# Fitting a minibinder to a bacterial HEPN domain

The starting design is an 83-residue helical minibinder that meets its target, a bacterial HEPN domain-containing protein, mainly through helices 2 and 5.

Target sequence, possibly one domain of the protein: MNEDYGNDLSDYRLNKVKSLADEAKLLFDNRRYDGSVNRSYYAIFSAIRSLLSLLGLDSRKHSGVISYFDRYFVRSGIFDREFSSIAHNSFDVRQASDYQDFYVISEAQAQTQLEHCMKFISEAEEKRSLLLRGEIKLPNVE

Starting binder: SLMEEFLNQLKKLGIDDLDKYGEYAEKMKITEKEYKKILEVLNSMSEEKKQELIKKEGPVGFFFMIIDQAAEEVFEEEEKEEQ

The two are predicted to dock like this:
């Protein structure tokens, strides 16, 4: 019963990741770099929330979502530290793009964010699959 | 209650198994502000659009999609408060 909820929510959010990543690529290919980094961030964000739903965790704050990822998926060793850096950098770039006057996203920055996004969601999808099959143990929530 | 009103709208759209969706809504800890936004989102769409989304996404997908859209609107408001 609780497993059905967490799995259903996780599946929904993972499908959203794929849509967001496709949008990020499309926007990048059309030189819409601000939009591309926005979609890249939200793909990463949704991938993290897909993983957290397996633990019954959520947060109303973006920073809280990323903090839970670090605590339960990076500190545990399920994800390498590189993925914490990707998540935090993606959040920072999106925040700068959305809220700082005169901030301009270059093609190179958008390409880096898209590449990081693709790497992150690929790892998240793989690790989620392993967790669901029981091949790696779900982190304990205190 | 606003949760009952949300579930009634799902029923009218042909989505059954309302005990399941009631449990899901409780587990998501949806606030009163979020429920009001959920109902606004549902009321903003034509019947044809809602049925199209249910056919495309399935009833579970539609349920989460509506909640996510409402939560994003509330989320943006709360994110501004953190700035």
């Amino acid at each position: 019963m609780n497993e059905d909820y967490g799995n259903d929510l996780s599946d929904y959010r993972l499908n959203k990741v794929k849509s967001l990543a496709d949008e990020a690529k499309l926007l990048f290919d059309n030189r819409r770099y601000d939009g591309s980094v926005n979609r890249s961030y939200y793909a990463i964000f949704s991938a993290i929330r897909s993983l957290l739903s397996l633990l019954g965790l959520d947060s109303r704050k973006h920073s809280g979502v990323i903090s839970y990822f670090d605590r339960y998926f990076v500190r545990s060793g399920i994800f390498d530290r590189e993925f914490s850096s990707i998540a935090h950098n993606s959040f920072d770039v999106r925040q700068a793009s959305d809220y700082q006057d005169f901030y301009v996203i270059s093609e190179a920055q958008a390409q880096t964010q898209l590449e990081h996004c693709m790497k992150f969601i690929s790892e998240a999808e793989e690790k989620r699959s392993l967790l669901l099959r029981g091949e790696i143990k779900l982190p304990n929530v205190e | 209650s606003l949760m009952e009103e949300f579930l009634n709208q799902l029923k009218k759209l042909g989505i059954d198994d309302l005990d399941k969706y009631g449990e899901y809504a409780e587990k998501m800890k949806i606030t009163e502000k979020e429920y009001k936004k959920i109902l606004e989102v549902l009321n903003s769409m034509s019947e044809e659009k809602k049925q199209e989304l249910i056919k495309k996404e399935g009833p579970v997908g539609f349920f989460f999609m509506i909640i996510d859209q409402a939560a994003e609107e509330v989320f943006e408001e709360e994110e501004k408060e953190e700035q």

Every structure here is predicted, and every verdict on binding comes from scoring those models rather than from measurement.

Binder Tyr24, Lys27 and Met28 gather around target Tyr5, while Val60, Phe64, Met65 and Asp68 follow the same target helix from Asp8 to Lys16. Binder Lys29 and Glu34 hold the target's loop residue Arg60, and binder Phe75 rests on target His62.

All mutations are in the binder. Each variant is made from, and compared with, the best design so far, called the parent sequence.

## The face of helix 5

What happens with isoleucine in place of Met45, glutamate in place of Asp68 and leucine in place of Ala71? Only Asp68 has steady partners, a hydrogen bond to target Tyr12 and a salt bridge to Lys16.

Result: The variant ranks better and becomes the parent sequence. Glu68 packs on target Tyr12 and pairs with Arg13, Lys16 and Arg49. Leu71 and the Met28 backbone reach target Arg60, while Ile45 makes no lasting contact. The longer acid plausibly suits this basic cluster, but no mutation can be credited separately.

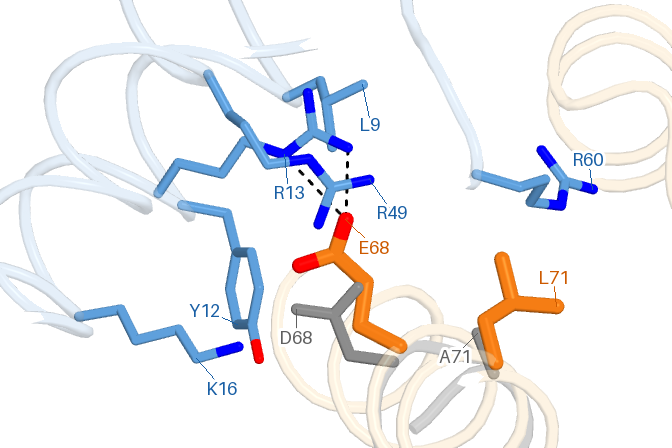
Glu68 and Leu71 near target Tyr12, Arg13, Lys16, Arg49 and Arg60, with old side chains gray, new ones orange and target residues blue. These views use one predicted model apiece and draw its polar contacts as dashes; the text goes by what most predictions agree on, which may be fewer bonds.

How does histidine fare in place of Phe64, which lies against target Tyr5, Asp8, Leu9 and Tyr12?

Result: It is predicted to diminish binding sharply, and the model cannot place the binder reliably. A smaller, polar ring probably covers this largely hydrophobic patch poorly.

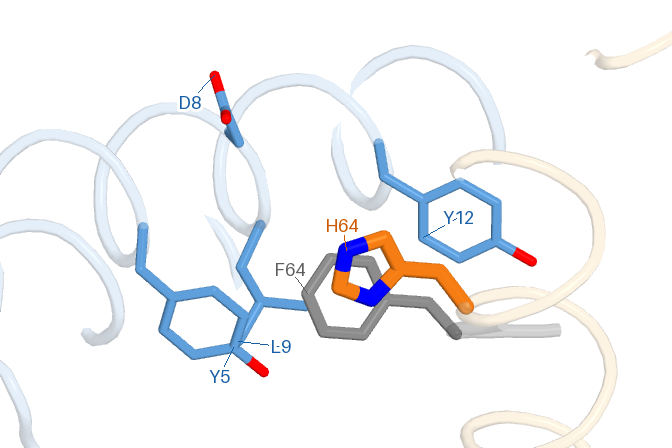
Histidine in place of Phe64, with target Tyr5, Asp8, Leu9 and Tyr12.

What about valine in place of Leu71, which leans on target Arg60?

Result: The prediction is about level, so the parent sequence stays. Valine still touches Arg60, suggesting that leucine's extra length matters little. Binder Glu79 loses a hydrogen bond to target Tyr99.

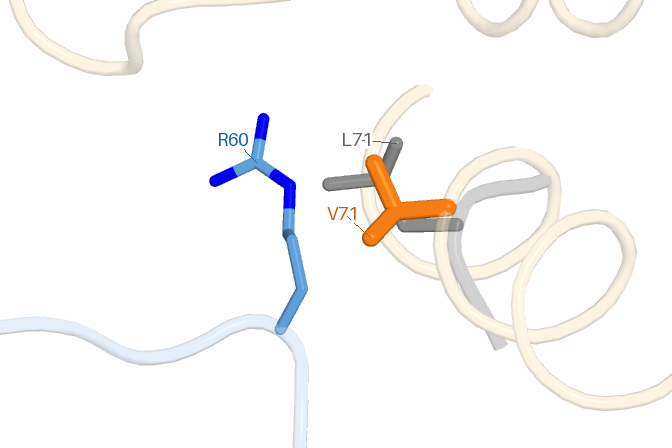
Valine in place of Leu71, beside target Arg60.

## Helix 2 and its neighbours

What follows from leucine in place of Tyr24, which packs on target Tyr5 and Asp8 and hydrogen-bonds to that aspartate?

Result: The variant ranks far worse, with no dependable docking. Leucine lacks both the ring and the hydroxyl, and either may matter.

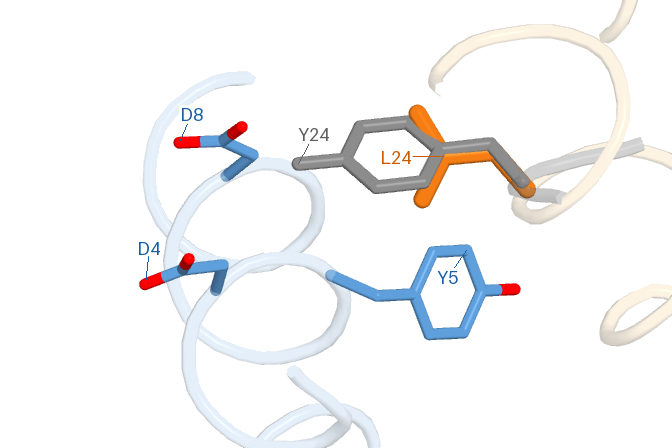
Leucine in place of Tyr24, overlaid on the earlier pose, with target Asp4, Tyr5 and Asp8.

What of tryptophan in place of both Glu23 and Glu34, with glutamine in place of Glu68? Glu23 grazes target Met1, Glu34 pairs with target Arg60, and Glu68 with the basic cluster.

Result: This combination comes out far behind in the prediction, and its placement is uncertain. Removing acids that face positive charges is a likely cause, though their shares cannot be separated.

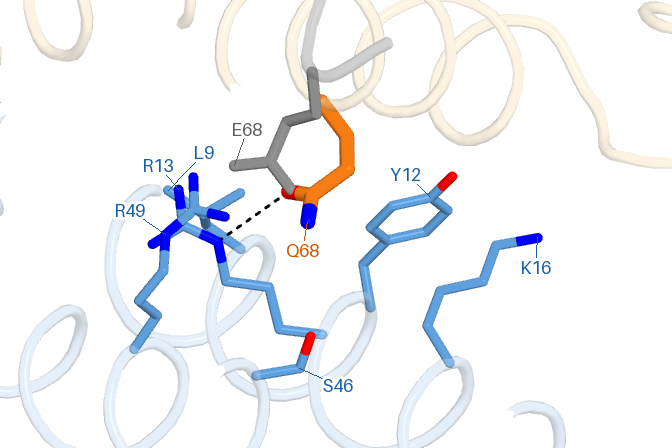
Glutamine in place of Glu68, near target Tyr12, Arg13, Lys16 and Arg49.

Next, what about threonine in place of Lys27, proline in place of Phe64 and isoleucine in place of Glu68? Lys27 hydrogen-bonds to target Asn2 and packs on Tyr5; the others occupy the hydrophobic patch and basic cluster.

Result: The variant is far inferior by the score, without a trustworthy pose. Proline removes the ring and may distort helix 5, while isoleucine cannot form salt bridges.

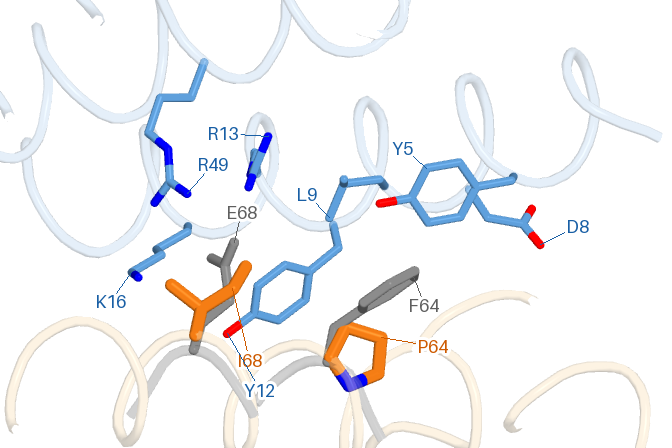
Pro64 and Ile68, overlaid on the earlier pose, with target Tyr5, Leu9, Tyr12, Arg13, Lys16 and Arg49.

How does phenylalanine do in place of Glu23, which only brushes target Met1?

Result: It ranks about the same and is not kept. The ring settles on target Met1 and Asn2, while binder Leu71 leaves target Arg60. Packing against the end of a chain may be worth little.

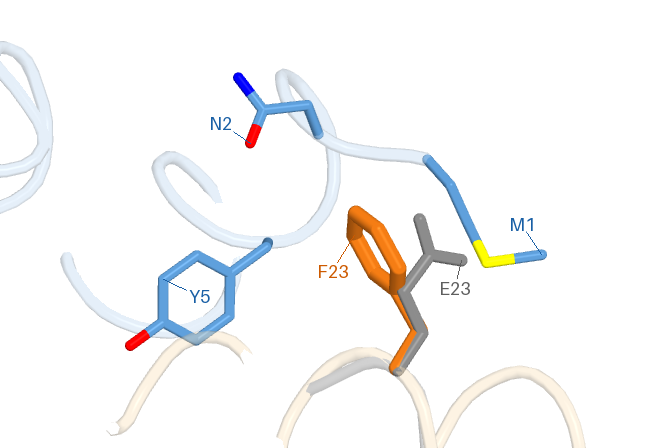
Phenylalanine in place of Glu23, with target Met1, Asn2 and Tyr5.

## Around the target's Arg60 loop

What comes of glutamate in place of Met28, tryptophan in place of Glu34 and tyrosine in place of Phe75? Met28 touches target Tyr5, all three contact target Arg60, and Phe75 also covers Lys61 and His62.

Result: Together they are predicted to diminish binding greatly. Glu28 hydrogen-bonds to target Tyr5, Trp34 packs on Arg60, and Tyr75 bonds to the backbone of Ser59 and Arg60. These contacts may not repay the lost salt bridges, binder Glu34 to target Arg60 and binder Glu68 to target Lys16.

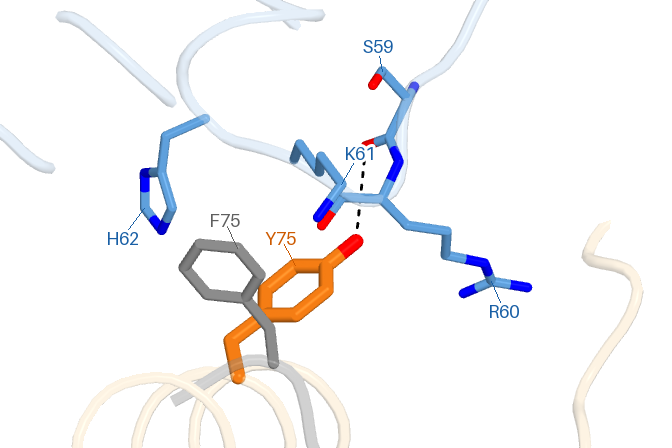
Tyrosine in place of Phe75, with target Ser59, Arg60, Lys61 and His62.

What about histidine in place of Phe75, arginine in place of Lys80 and tyrosine in place of Glu82? Phe75 covers the loop, Lys80 rests on target Tyr99, and Glu82 skims target Lys61.

Result: The variant ranks worse. His75 bonds to the target Arg60 backbone, Arg80 stays on Tyr99, and Tyr82 finds no steady partner. Binder Glu72 takes target Lys16 from Glu68, and binder Leu71 and Glu79 lose contacts. No single cause stands out.

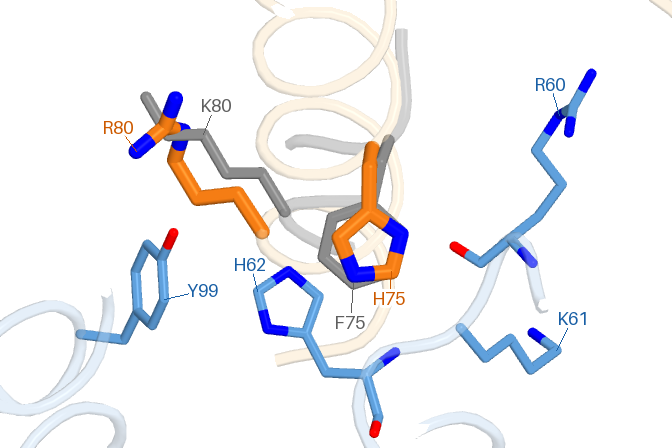
His75 and Arg80, with target Arg60, Lys61, His62 and Tyr99.

How do tryptophan in place of Tyr24, isoleucine in place of Leu71 and isoleucine in place of Glu79 fare? Tyr24 meets target Tyr5 and Asp8, and Leu71 meets Arg60. Glu79 pairs with target Arg94 and hydrogen-bonds to Gln95 and Tyr99.

Result: They fall far behind in the prediction, leaving the docking unresolved. Since position 71 tolerates valine, the other two mutations are likelier causes.

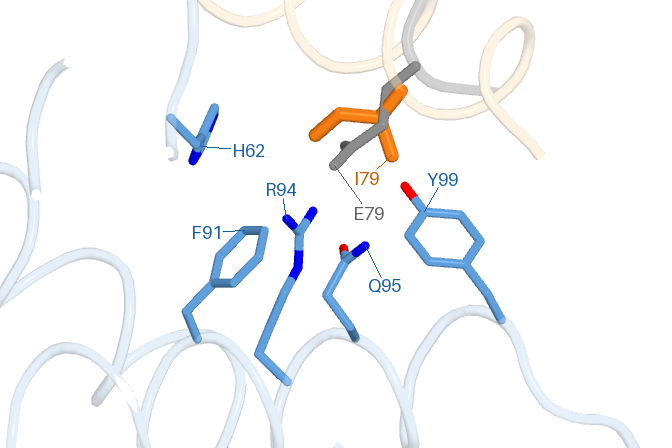
Isoleucine in place of Glu79, near target Phe91, Arg94, Gln95 and Tyr99.

What does glutamate do in place of Ile30, a loop residue in marginal contact with target Arg60?

Result: It ranks far worse. Glu30 gains no steady partner, binder Met28 and Lys29 lose their backbone hydrogen bonds to target Arg60, and target Lys16 switches from binder Glu68 to Glu72. Isoleucine may support the loop shape that presents those backbone groups.

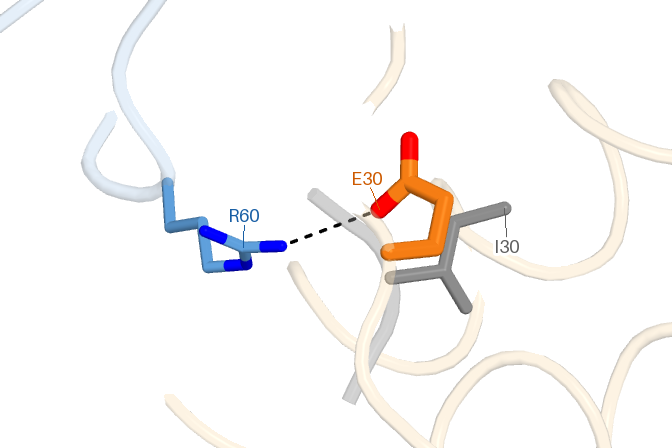
Glutamate in place of Ile30, near target Arg60.

## Along the length of helix 5

What about phenylalanine in place of Met65, which packs on target Tyr12?

Result: The score hardly moves, and methionine stays. The ring makes the same contact, so either hydrophobic side chain seems adequate.

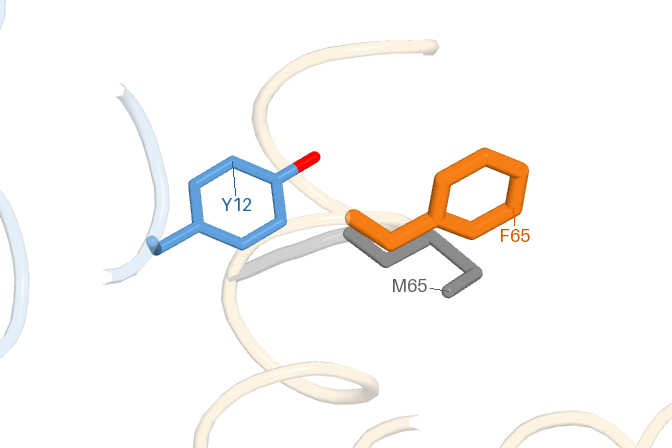
Phenylalanine in place of Met65, beside target Tyr12.

How does valine fare in place of Phe75, which spans target Arg60, Lys61 and His62?

Result: It is predicted to boost binding, and this variant becomes the parent sequence. Valine touches only Arg60, which binder Leu71 now leaves. These losses do not explain the gain; perhaps less bulk lets the helix settle more comfortably.

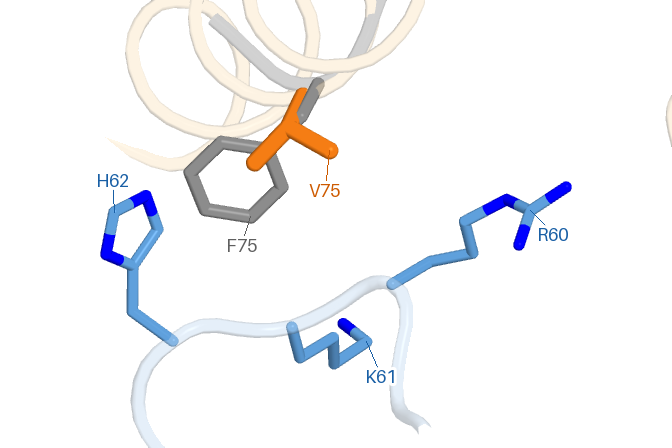
Valine in place of Phe75, with target Arg60, Lys61 and His62.

What follows from methionine in place of Glu68, leucine in place of Glu79 and aspartate in place of Glu82? These glutamates pair with the target's basic cluster, Arg94 and Lys61, respectively.

Result: By the score, the variant is far inferior, and no convincing arrangement emerges. Losing two charges along a positive surface probably contributes.

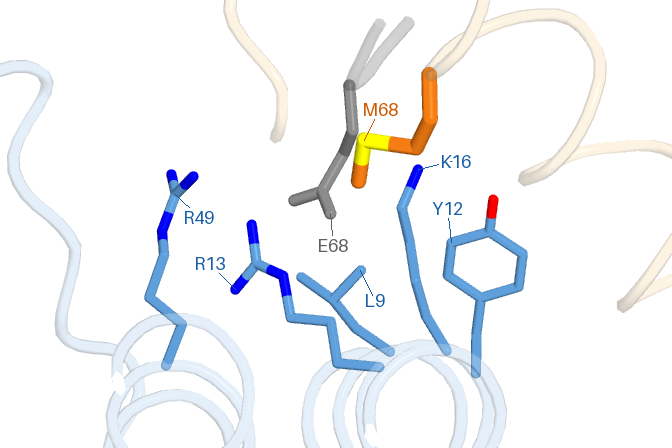
Methionine in place of Glu68, near target Tyr12, Arg13, Lys16 and Arg49.

What of leucine in place of both Glu23 and Glu34, plus glutamine in place of Phe64? Glu23 now grazes target Asn2, Glu34 pairs with target Arg60, and Phe64 covers the hydrophobic patch.

Result: This set ranks far worse, its position on the target left in doubt. A polar residue at 64 may be enough to account for that, although a salt bridge is also removed.

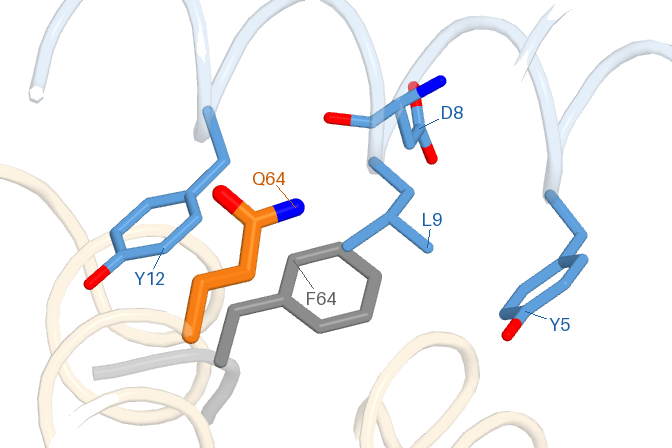
Glutamine in place of Phe64, overlaid on the earlier pose, with target Tyr5, Asp8, Leu9 and Tyr12.

What happens with leucine in place of Phe64, aspartate in place of Glu68 and glutamate in place of Gln83? The old residues contact the target's hydrophobic patch, basic cluster and Tyr99, respectively.

Result: The variant comes out far behind in the prediction. Leu64 reaches only target Leu9 and Tyr12, and Asp68 pairs only with Arg13. Glu83 stays on target Tyr99, and binder Lys20 gains a salt bridge to target Asp8. Shorter reach at 64 and 68 is a plausible explanation.

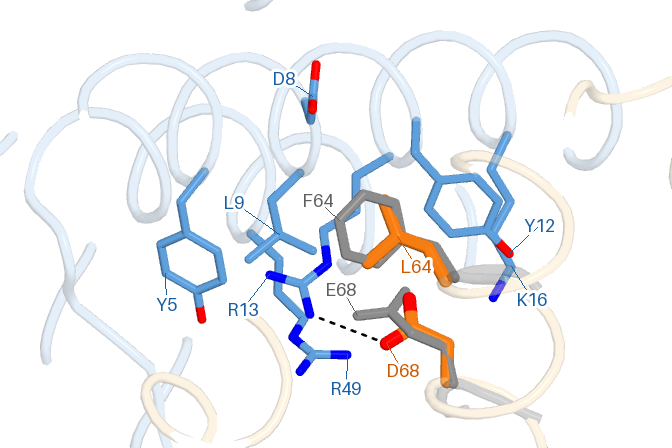
Leu64 and Asp68, with target Tyr5, Leu9, Tyr12, Arg13, Lys16 and Arg49.

How about arginine in place of Lys27, aspartate in place of Glu72 and glutamine in place of Glu79? Lys27 meets target Asn2 and Tyr5, Glu72 hydrogen-bonds to target Tyr42 and His62, and Glu79 binds target Arg94 and Tyr99.

Result: The combination is inferior by the score. Arg27 keeps the same partners, but Asp72 turns to target Arg49 and Gln79 makes only glancing contacts. The altered acids seem the likelier cause, despite new contacts from binder Glu76 and Lys80 to target Tyr99.

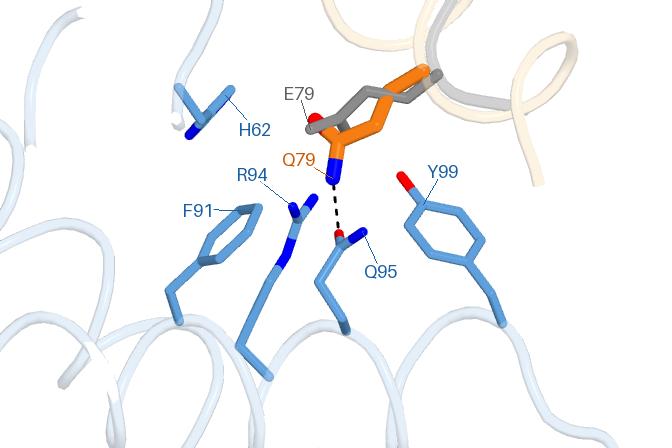
Glutamine in place of Glu79, near target His62, Phe91, Arg94, Gln95 and Tyr99.

## Beside target Tyr5 and Asp8

What does lysine do in place of Tyr24, which packs on target Tyr5 and hydrogen-bonds to Asp8?

Result: It is predicted to diminish binding severely. Lysine lies against target Asn2 without pairing with Asp8, and binder Met28, Val60 and Glu72 lose contacts, though Glu72 and Glu79 gain others. The tyrosine may help set the whole pose.

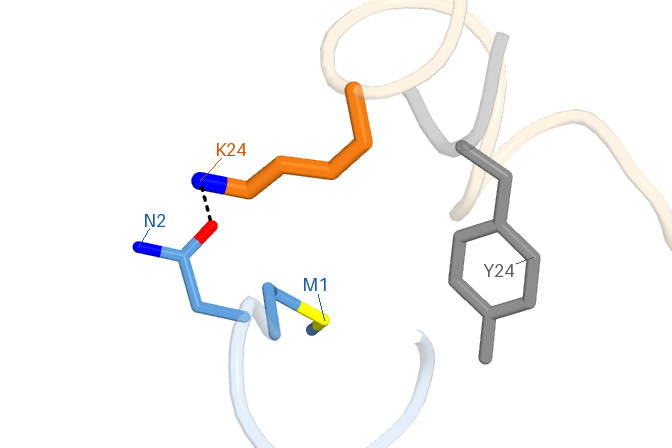
Lysine in place of Tyr24, with the old binder overlaid on the new pose, near target Met1 and Asn2.

And arginine in place of Phe64, which covers target Tyr5, Asp8, Leu9 and Tyr12?

Result: The variant ranks far worse and cannot be docked with confidence. Despite nearby target Asp8, this patch seems to need a nonpolar ring.

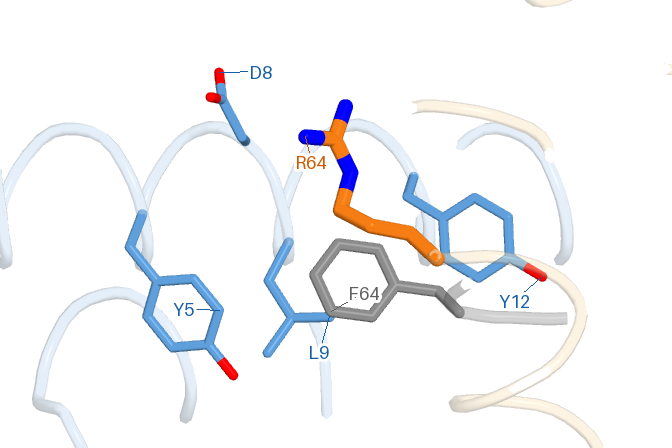
Arginine in place of Phe64, with target Tyr5, Asp8, Leu9 and Tyr12.

## What this target wants

The best design carries Ile45, Glu68, Leu71 and Val75. It ranks far better than the start, with a confidently predicted interface.

Final binder: SLMEEFLNQLKKLGIDDLDKYGEYAEKMKITEKEYKKILEVLNSISEEKKQELIKKEGPVGFFFMIIEQALEEVVEEEEKEEQ

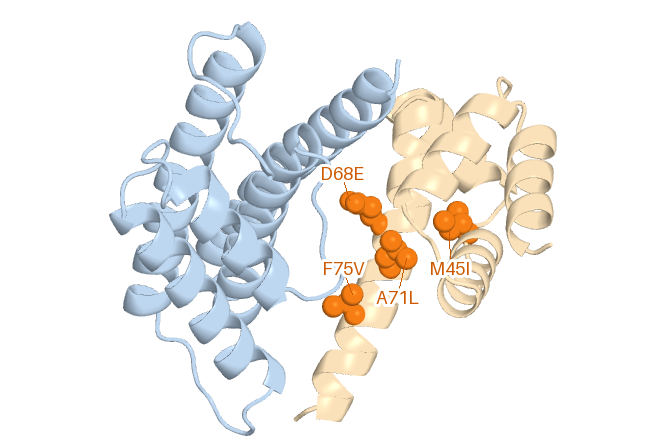
The final complex, with the target pale blue, the binder pale orange and side chains that differ from the start as orange spheres.

The predictions favor two aromatic anchors on the binder: Tyr24 against target Tyr5 and Asp8, and Phe64 across Tyr5 to Tyr12. Every single substitution tried at either ranks far worse. They also favor keeping binder Ile30, probably to support the backbone's hold on target Arg60.

Elsewhere the models favor glutamates facing positive or polar groups: binder Glu68 at target Arg13, Lys16 and Arg49, Glu34 at Arg60, Glu72 at Tyr42 and His62, and Glu79 at Arg94. Binder Glu76 and Glu82 add salt bridges to target Arg94 and Lys61. Support for these acids comes from contacts and combined mutations, so their individual worth is uncertain.

At binder position 75, valine is preferred to phenylalanine, while 23, 65 and 71 tolerate the hydrophobic replacements tried singly. The predictions argue against replacing the aromatic anchors, putting an acid at 30, or shortening or neutralizing the glutamates that face the target's charges.